Interviewer: The target is the Myb-like domain of human Myb/SANT-like DNA-binding domain-containing protein 1: RNWTDAEMRGLMLVWEEFFDELKQTKRNAKVYEKMASKLFEMTGERRLGEEIKIKITNMTFQYRKLKCMTDSESAPPDWPYYLAID

The starting antibody Fv is: VH: QVQLVQSGAEVKKPGASVKVSCKASGYTFINYEMNWVRQATGQGLEWMGWMLPIFGTTGYAQKFQGRVTMTRNTSISTAYMELSSLRSEDTAVYYCARIRKFPFSSLGFAMDVWGQGTTVTVSS VL: QSVLTQPPSVSAAPGQKVTISCSGSSSNIGRLSVYWYQQLPGTAPKLLIYSNNKRPSGIPDRFSGSKSGTSATLGITGLQTGDEADYYCGTLDISLGLSTVFGGGTKLTVL

Here is the predicted structure of the unmutated complex.
Amino acid sequence: RNWTDAEMRGLMLVWEEFFDELKQTKRNAKVYEKMASKLFEMTGERRLGEEIKIKITNMTFQYRKLKCMTDSESAPPDWPYYLAID
Amino acid sequence: QVQLVQSGAEVKKPGASVKVSCKASGYTFINYEMNWVRQATGQGLEWMGWMLPIFGTTGYAQKFQGRVTMTRNTSISTAYMELSSLRSEDTAVYYCARIRKFPFSSLGFAMDVWGQGTTVTVSS
Amino acid sequence: QSVLTQPPSVSAAPGQKVTISCSGSSSNIGRLSVYWYQQLPGTAPKLLIYSNNKRPSGIPDRFSGSKSGTSATLGITGLQTGDEADYYCGTLDISLGLSTVFGGGTKLTVL
């Protein structure tokens, strides 16, 4: 199902909270499950950890694609580079 | 330098629509969420919604659902807010404000740069 | 009518200290970060405090923020006439789908 407005805002909060743990964990399925639990607390919408991972991965891929098309002068480190530690 | 420059003042009749533009410069437009906030004369700030320029996705405050549309043109780093079926109580200054989003910054949902505001007057 | 409650006005003399309160609930301030904005007369709001108590670059340390329970406080020391402004607290609200909500604003007068 599509992501609601609340789920998108919640995802941004949860992604920020767990960013460092995601970077430092080799097998991060448990981290994504924690993120899904936290998202549920904020939104009332239940998601699998795998759905969280897929959404973040897809957003990261689209960012990379659009950044190449829109030319960034002061871009931070590439999104996929930080999140593709799996 | 980072700035948001909005379109000029508008005078509208009840029932019309208004589209306010917000041109960003000095930063990477697709890395930041854009929010719209309005303020009636002598009143407080009222949040209208958010738009993610990278994907064009939006979330609107319940009060404006069905009347507001937030869009963008990434090739010219410009965000737009359109409000339809205008009423006299929509008379306000309309602001765009950016949020520096993760993973580019840990400012949370802080609105760190605001446009100068666009006065919209709705009168018969 | 705002989700977050602020006093309508506060005042003090130059050099003195004031605090501005912001009262919310468990669906907002109790669980989520608080932001403060300064709006000088005739201008757009400016970010003053984020993440409850942090200052962006360029904001002097005489501005401070704190949060306890479902309430937040903005503190301003060494008041200057240039601090005369409206001050707004803001946060997200879980019961409103993580919408942004603002307090009603507090007018600071420096006498």

All structures and binding outcomes here are computed, not measured.

The first round makes the swaps I99G, R100L and L107E in the heavy chain (HC), numbering each chain sequentially. What happens?

Designer: Beforehand, HC Ile99 grazes target Arg9, HC Leu107 grazes target Glu16, and HC Arg100 has no lasting contact. Computed binding goes up, and all three swaps are kept. Of the new residues, only HC Leu100 engages the target, against Met12. Leucine plausibly suits that nonpolar neighbour better than arginine does, but no single swap can take the credit.

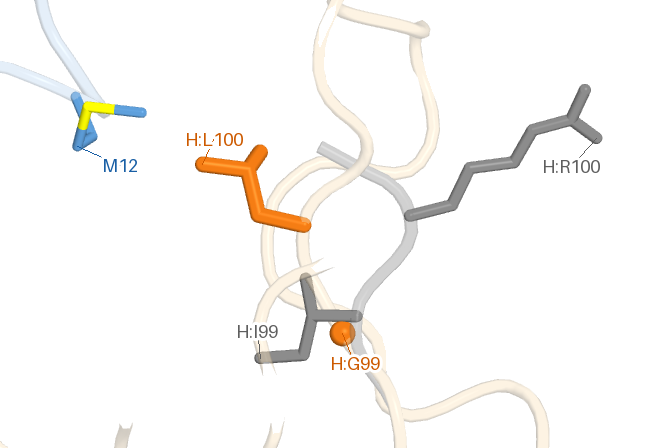
HC R100L and I99G near target Met12, with the old binder laid onto the new pose, old side chains gray, new ones orange and target residues blue. These views use one predicted model apiece and draw its polar contacts as dashes; the text counts only contacts that most of the models share.

Interviewer: What about HC D112G on top of those?

Designer: HC Asp112 has no stable partner on the target. Predicted affinity is higher, so the swap joins the best design so far. Glycine makes no contact either, though light chain (LC) Leu32 now meets target Leu13. The effect may be indirect, and the contacts don't settle it.

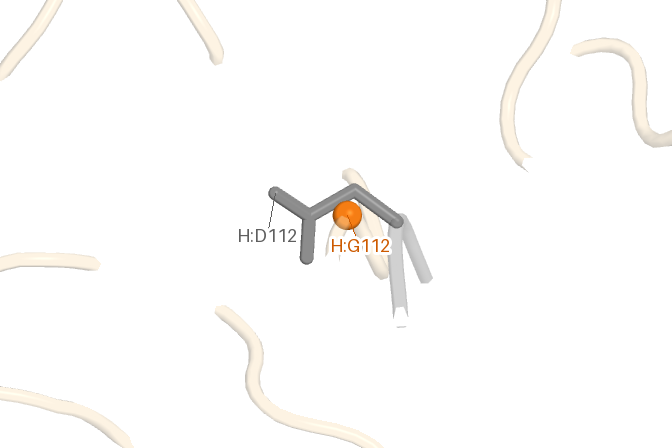
HC D112G, with no target residue close enough to draw.

Interviewer: How do HC N31I, HC T57S and LC G97R fare together?

Designer: HC Asn31 hydrogen-bonds to target Tyr63, HC Thr57 has no regular contact, and LC Gly97 brushes target Ala6. Computed binding goes down, and the swaps are dropped. HC Ile31 lies against target Tyr63, Asp78 and Trp79, HC Ser57 grazes target Met8, and LC Arg97 forms a salt bridge with target Asp5. Losing the hydrogen bond may outweigh these gains, though any of the swaps could be responsible.

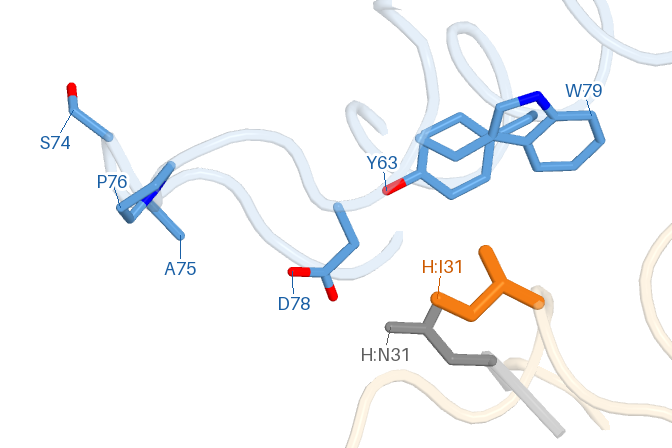
HC N31I with target residues including Tyr63, Asp78 and Trp79.

Interviewer: And HC I30H, F102L and F109L?

Designer: HC Ile30 skims target Tyr63, HC Phe102 rests on target Met12 and Trp79, and HC Phe109 covers target Arg9, Met12 and Leu13. Predicted affinity is far lower. The histidine makes only glancing contacts, and neither leucine reaches Met12. That suggests this patch needs the broad aromatic rings, although their role isn't isolated.

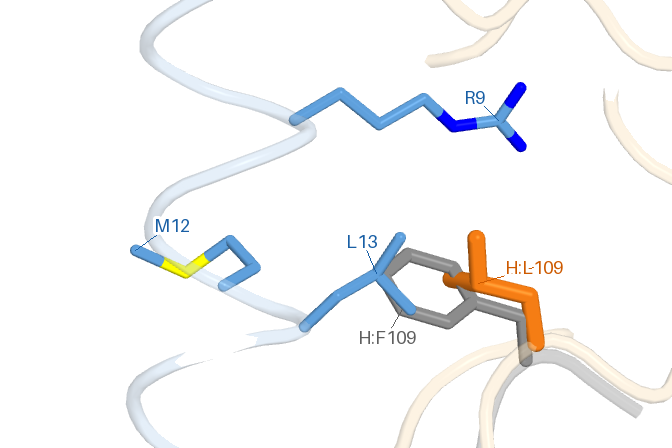
HC F109L beside target Arg9, Met12 and Leu13.

Interviewer: What does LC I94V do?

Designer: LC Ile94 sits against target Met42. Computed binding is essentially unchanged, and isoleucine stays. Valine reaches the same methionine, so isoleucine's extra carbon seems dispensable.

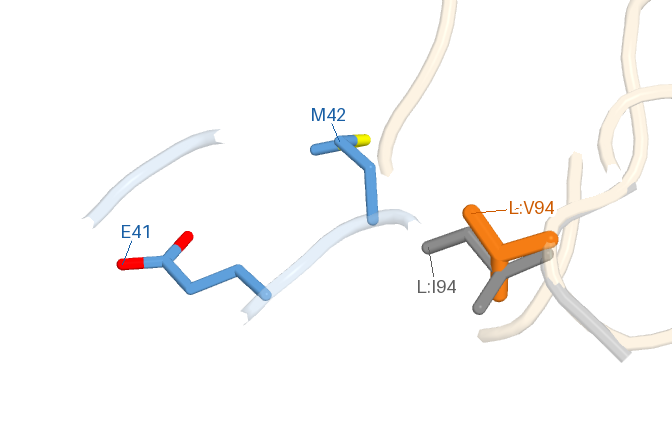
LC I94V beside target Glu41 and Met42.

Interviewer: How about HC F55L?

Designer: HC Phe55 leans on target Met59 and Gln62. With leucine, predicted affinity is slightly lower. Both contacts survive, but the hydrogen bond from HC Asn31 to target Tyr63 disappears. The ring may fill this spot a little better and steady its neighbours.

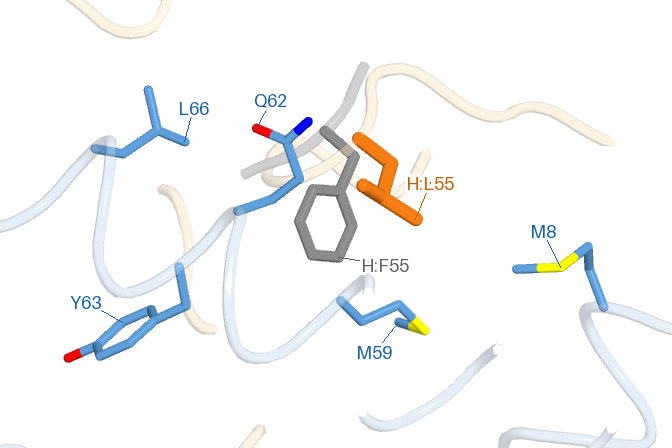
HC F55L among target Met8, Met59, Gln62, Tyr63 and Leu66.

Interviewer: What comes of HC G108N?

Designer: HC Gly108 only just reaches target Glu16. Computed binding goes down sharply. Asparagine engages Glu16 no better, while HC Leu100 loses target Met12 and HC Phe109 loses target Arg9. Glycine allows backbone shapes and close approaches that other residues resist, and this loop probably depends on that.

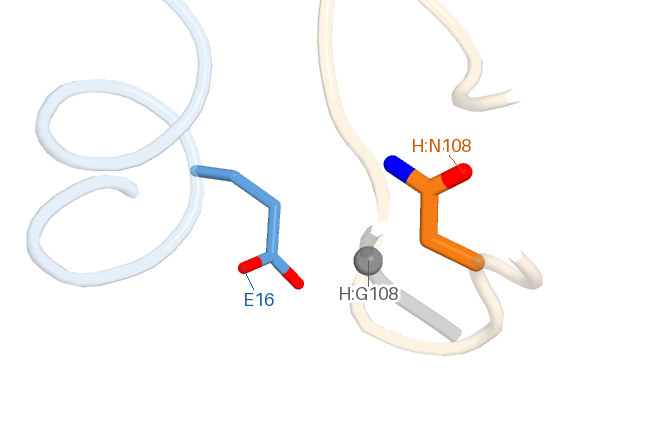
HC G108N near target Glu16, with the old binder laid onto the new pose.

Interviewer: And the round with HC S106R?

Designer: HC Ser106 has no consistent contact. Predicted affinity is higher, making this the best design so far. The arginine forms a salt bridge with target Asp20, and the HC Gly108 backbone gains a hydrogen bond to target Glu16. A longer side chain apparently reaches an acidic patch that serine cannot.

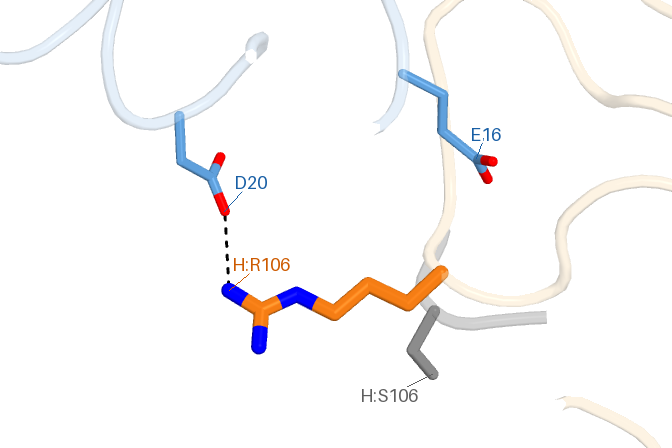
HC S106R with target Glu16 and Asp20.

Interviewer: What if that position changes again, with HC R106Y?

Designer: That gives up the salt bridge to target Asp20. Computed binding holds about level, and arginine stays. Tyrosine hydrogen-bonds to Asp20, lies against target Glu16 and Phe19, and bonds to Glu16 through the backbone. Reach and a polar tip therefore seem to matter more than positive charge.

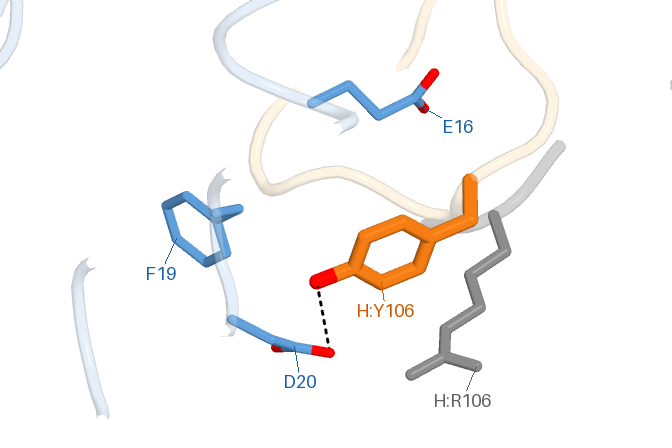
HC R106Y with target Glu16, Phe19 and Asp20.

Interviewer: How does HC W50E turn out?

Designer: HC Trp50 spans target Asp5, Met8 and Arg9. Predicted affinity is much lower. Glutamate contacts only Arg9, forming a salt bridge, while HC Glu33 and HC Asn35 lose their bonds to that arginine. The swap likely sacrifices broad packing and disrupts a polar network that already satisfies the charge.

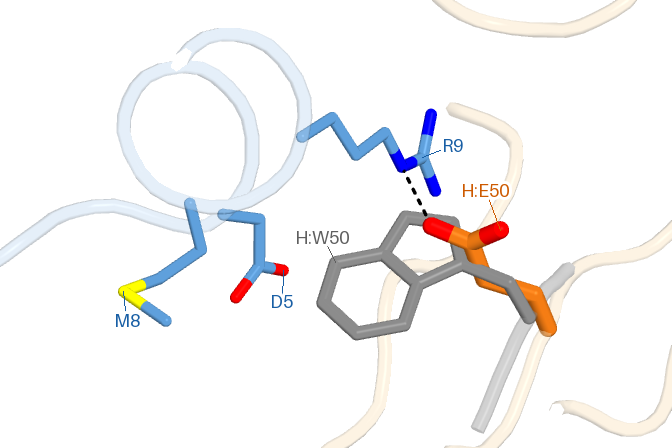
HC W50E beside target Asp5, Met8 and Arg9.

Interviewer: What about LC I94F?

Designer: This replaces the isoleucine resting on target Met42. Computed binding goes down steeply. Phenylalanine still meets Met42, but heavy chain contacts with target Asp5, Met12 and Leu66 are lost. Since valine is tolerated, the ring is probably too bulky and shifts the binder.

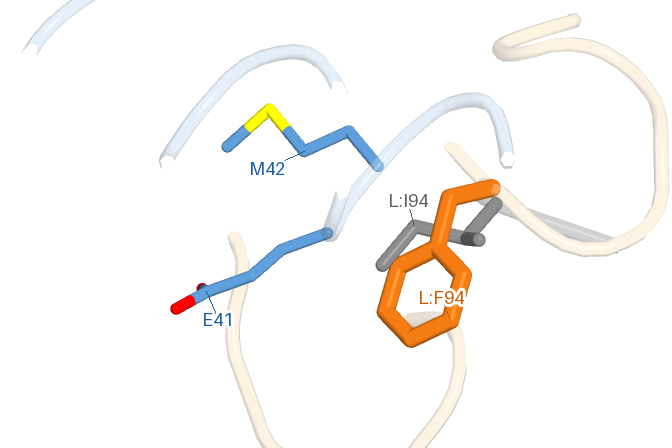
LC I94F beside target Glu41 and Met42.

Interviewer: What happens with HC T28S, HC T57S and LC G97R?

Designer: HC Thr28 brushes target Lys67, HC Thr57 has no lasting partner, and LC Gly97 grazes target Ala6. Predicted affinity comes out lower. The serines touch the target only lightly, while LC Arg97 pairs with target Asp5 and rests on Ala6. Both rounds containing HC T57S and LC G97R take HC Phe104 off target Met12 and Trp15. That casts suspicion on the pair without separating them.

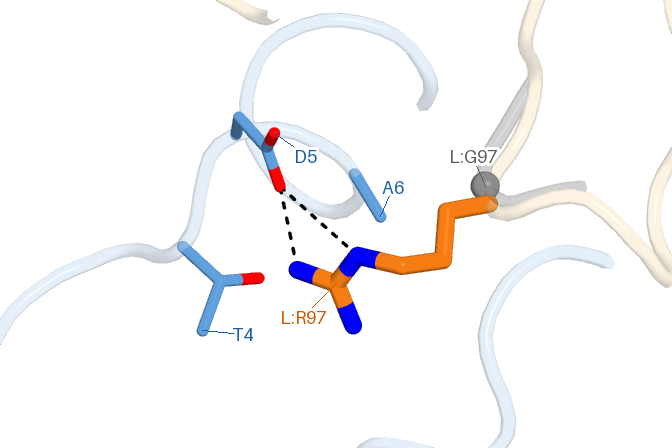
LC G97R near target Thr4, Asp5 and Ala6.

Interviewer: And HC L52V, R106Y and E107R together?

Designer: HC Leu52 skims target Met12, HC Arg106 pairs with target Asp20, and HC Glu107 brushes target Glu16. Computed binding goes down. Tyrosine repeats its earlier contacts, HC Arg107 makes a backbone hydrogen bond to Glu16, and HC Val52 has no stable contact. HC Trp50 also loses target Asp5 and Met8. Because tyrosine alone is neutral, the cost probably comes from the other swaps or the combination.

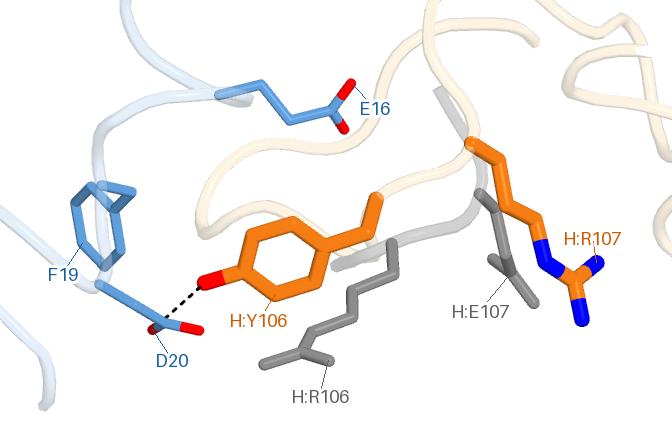
HC R106Y and E107R with target Glu16, Phe19 and Asp20.

Interviewer: What does HC L100F do?

Designer: HC Leu100 lies against target Met12. Predicted affinity is about the same, so leucine stays. Phenylalanine keeps Met12 and adds target Glu16, but HC Phe104 loses Met12 and HC Asn31 trades target Tyr63 for Asp78. The gains and losses may simply cancel.

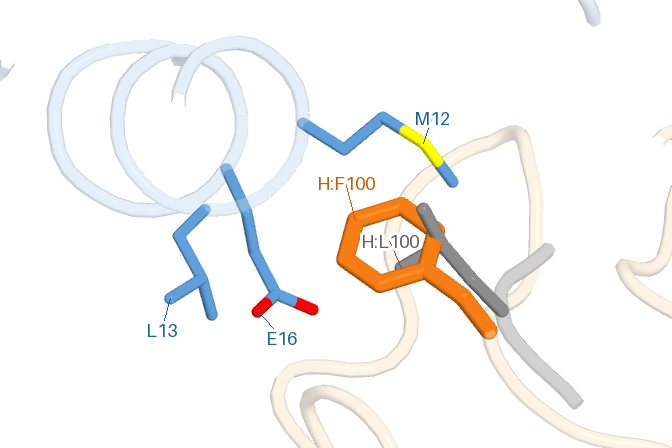
HC L100F beside target Met12, Leu13 and Glu16.

Interviewer: Which design is best overall?

Designer: The one carrying HC I99G, R100L, S106R, L107E and D112G, all in the third heavy chain binding loop. Its predicted affinity is far higher than the starting design's, and its interface is modelled with confidence.

Its sequence is: VH: QVQLVQSGAEVKKPGASVKVSCKASGYTFINYEMNWVRQATGQGLEWMGWMLPIFGTTGYAQKFQGRVTMTRNTSISTAYMELSSLRSEDTAVYYCARGLKFPFSREGFAMGVWGQGTTVTVSS VL: QSVLTQPPSVSAAPGQKVTISCSGSSSNIGRLSVYWYQQLPGTAPKLLIYSNNKRPSGIPDRFSGSKSGTSATLGITGLQTGDEADYYCGTLDISLGLSTVFGGGTKLTVL

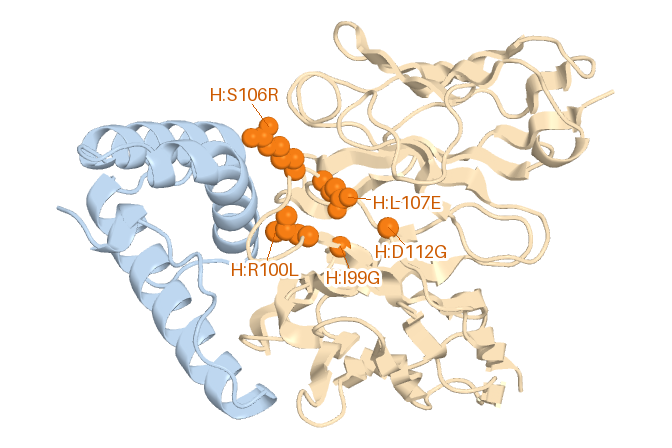
The final complex, with the target pale blue, the binder pale orange and side chains that differ from the start as orange spheres.

Interviewer: So what does this target want from a binder?

Designer: The predictions favor surrounding target Arg9 with polar partners, HC Glu33, HC Asn35 and LC Thr100, backed by packing from HC Trp50 and LC Leu98. Across target Met12, Leu13, Trp15 and Phe19, they favor broad nonpolar cover from HC Phe102, Phe104 and Phe109, with leucine or phenylalanine at HC 100.

At target Glu16 and Asp20, they prefer glycine at HC 108 and a long hydrogen bond donor, arginine or tyrosine, at HC 106. Target Met42 suits a compact branched residue at LC 94. HC Phe55 has a slight edge over leucine against target Met59 and Gln62, while HC Asn31 and Ile54 hold target Tyr63. Glycine is preferred to aspartate at HC 112, for unclear reasons.

They argue against an acid at HC 50, asparagine at HC 108, a bulky ring at LC 94 and, less certainly, smaller residues at HC 102 and 109. They favor a new salt bridge when the existing packing and hydrogen bonds survive alongside it.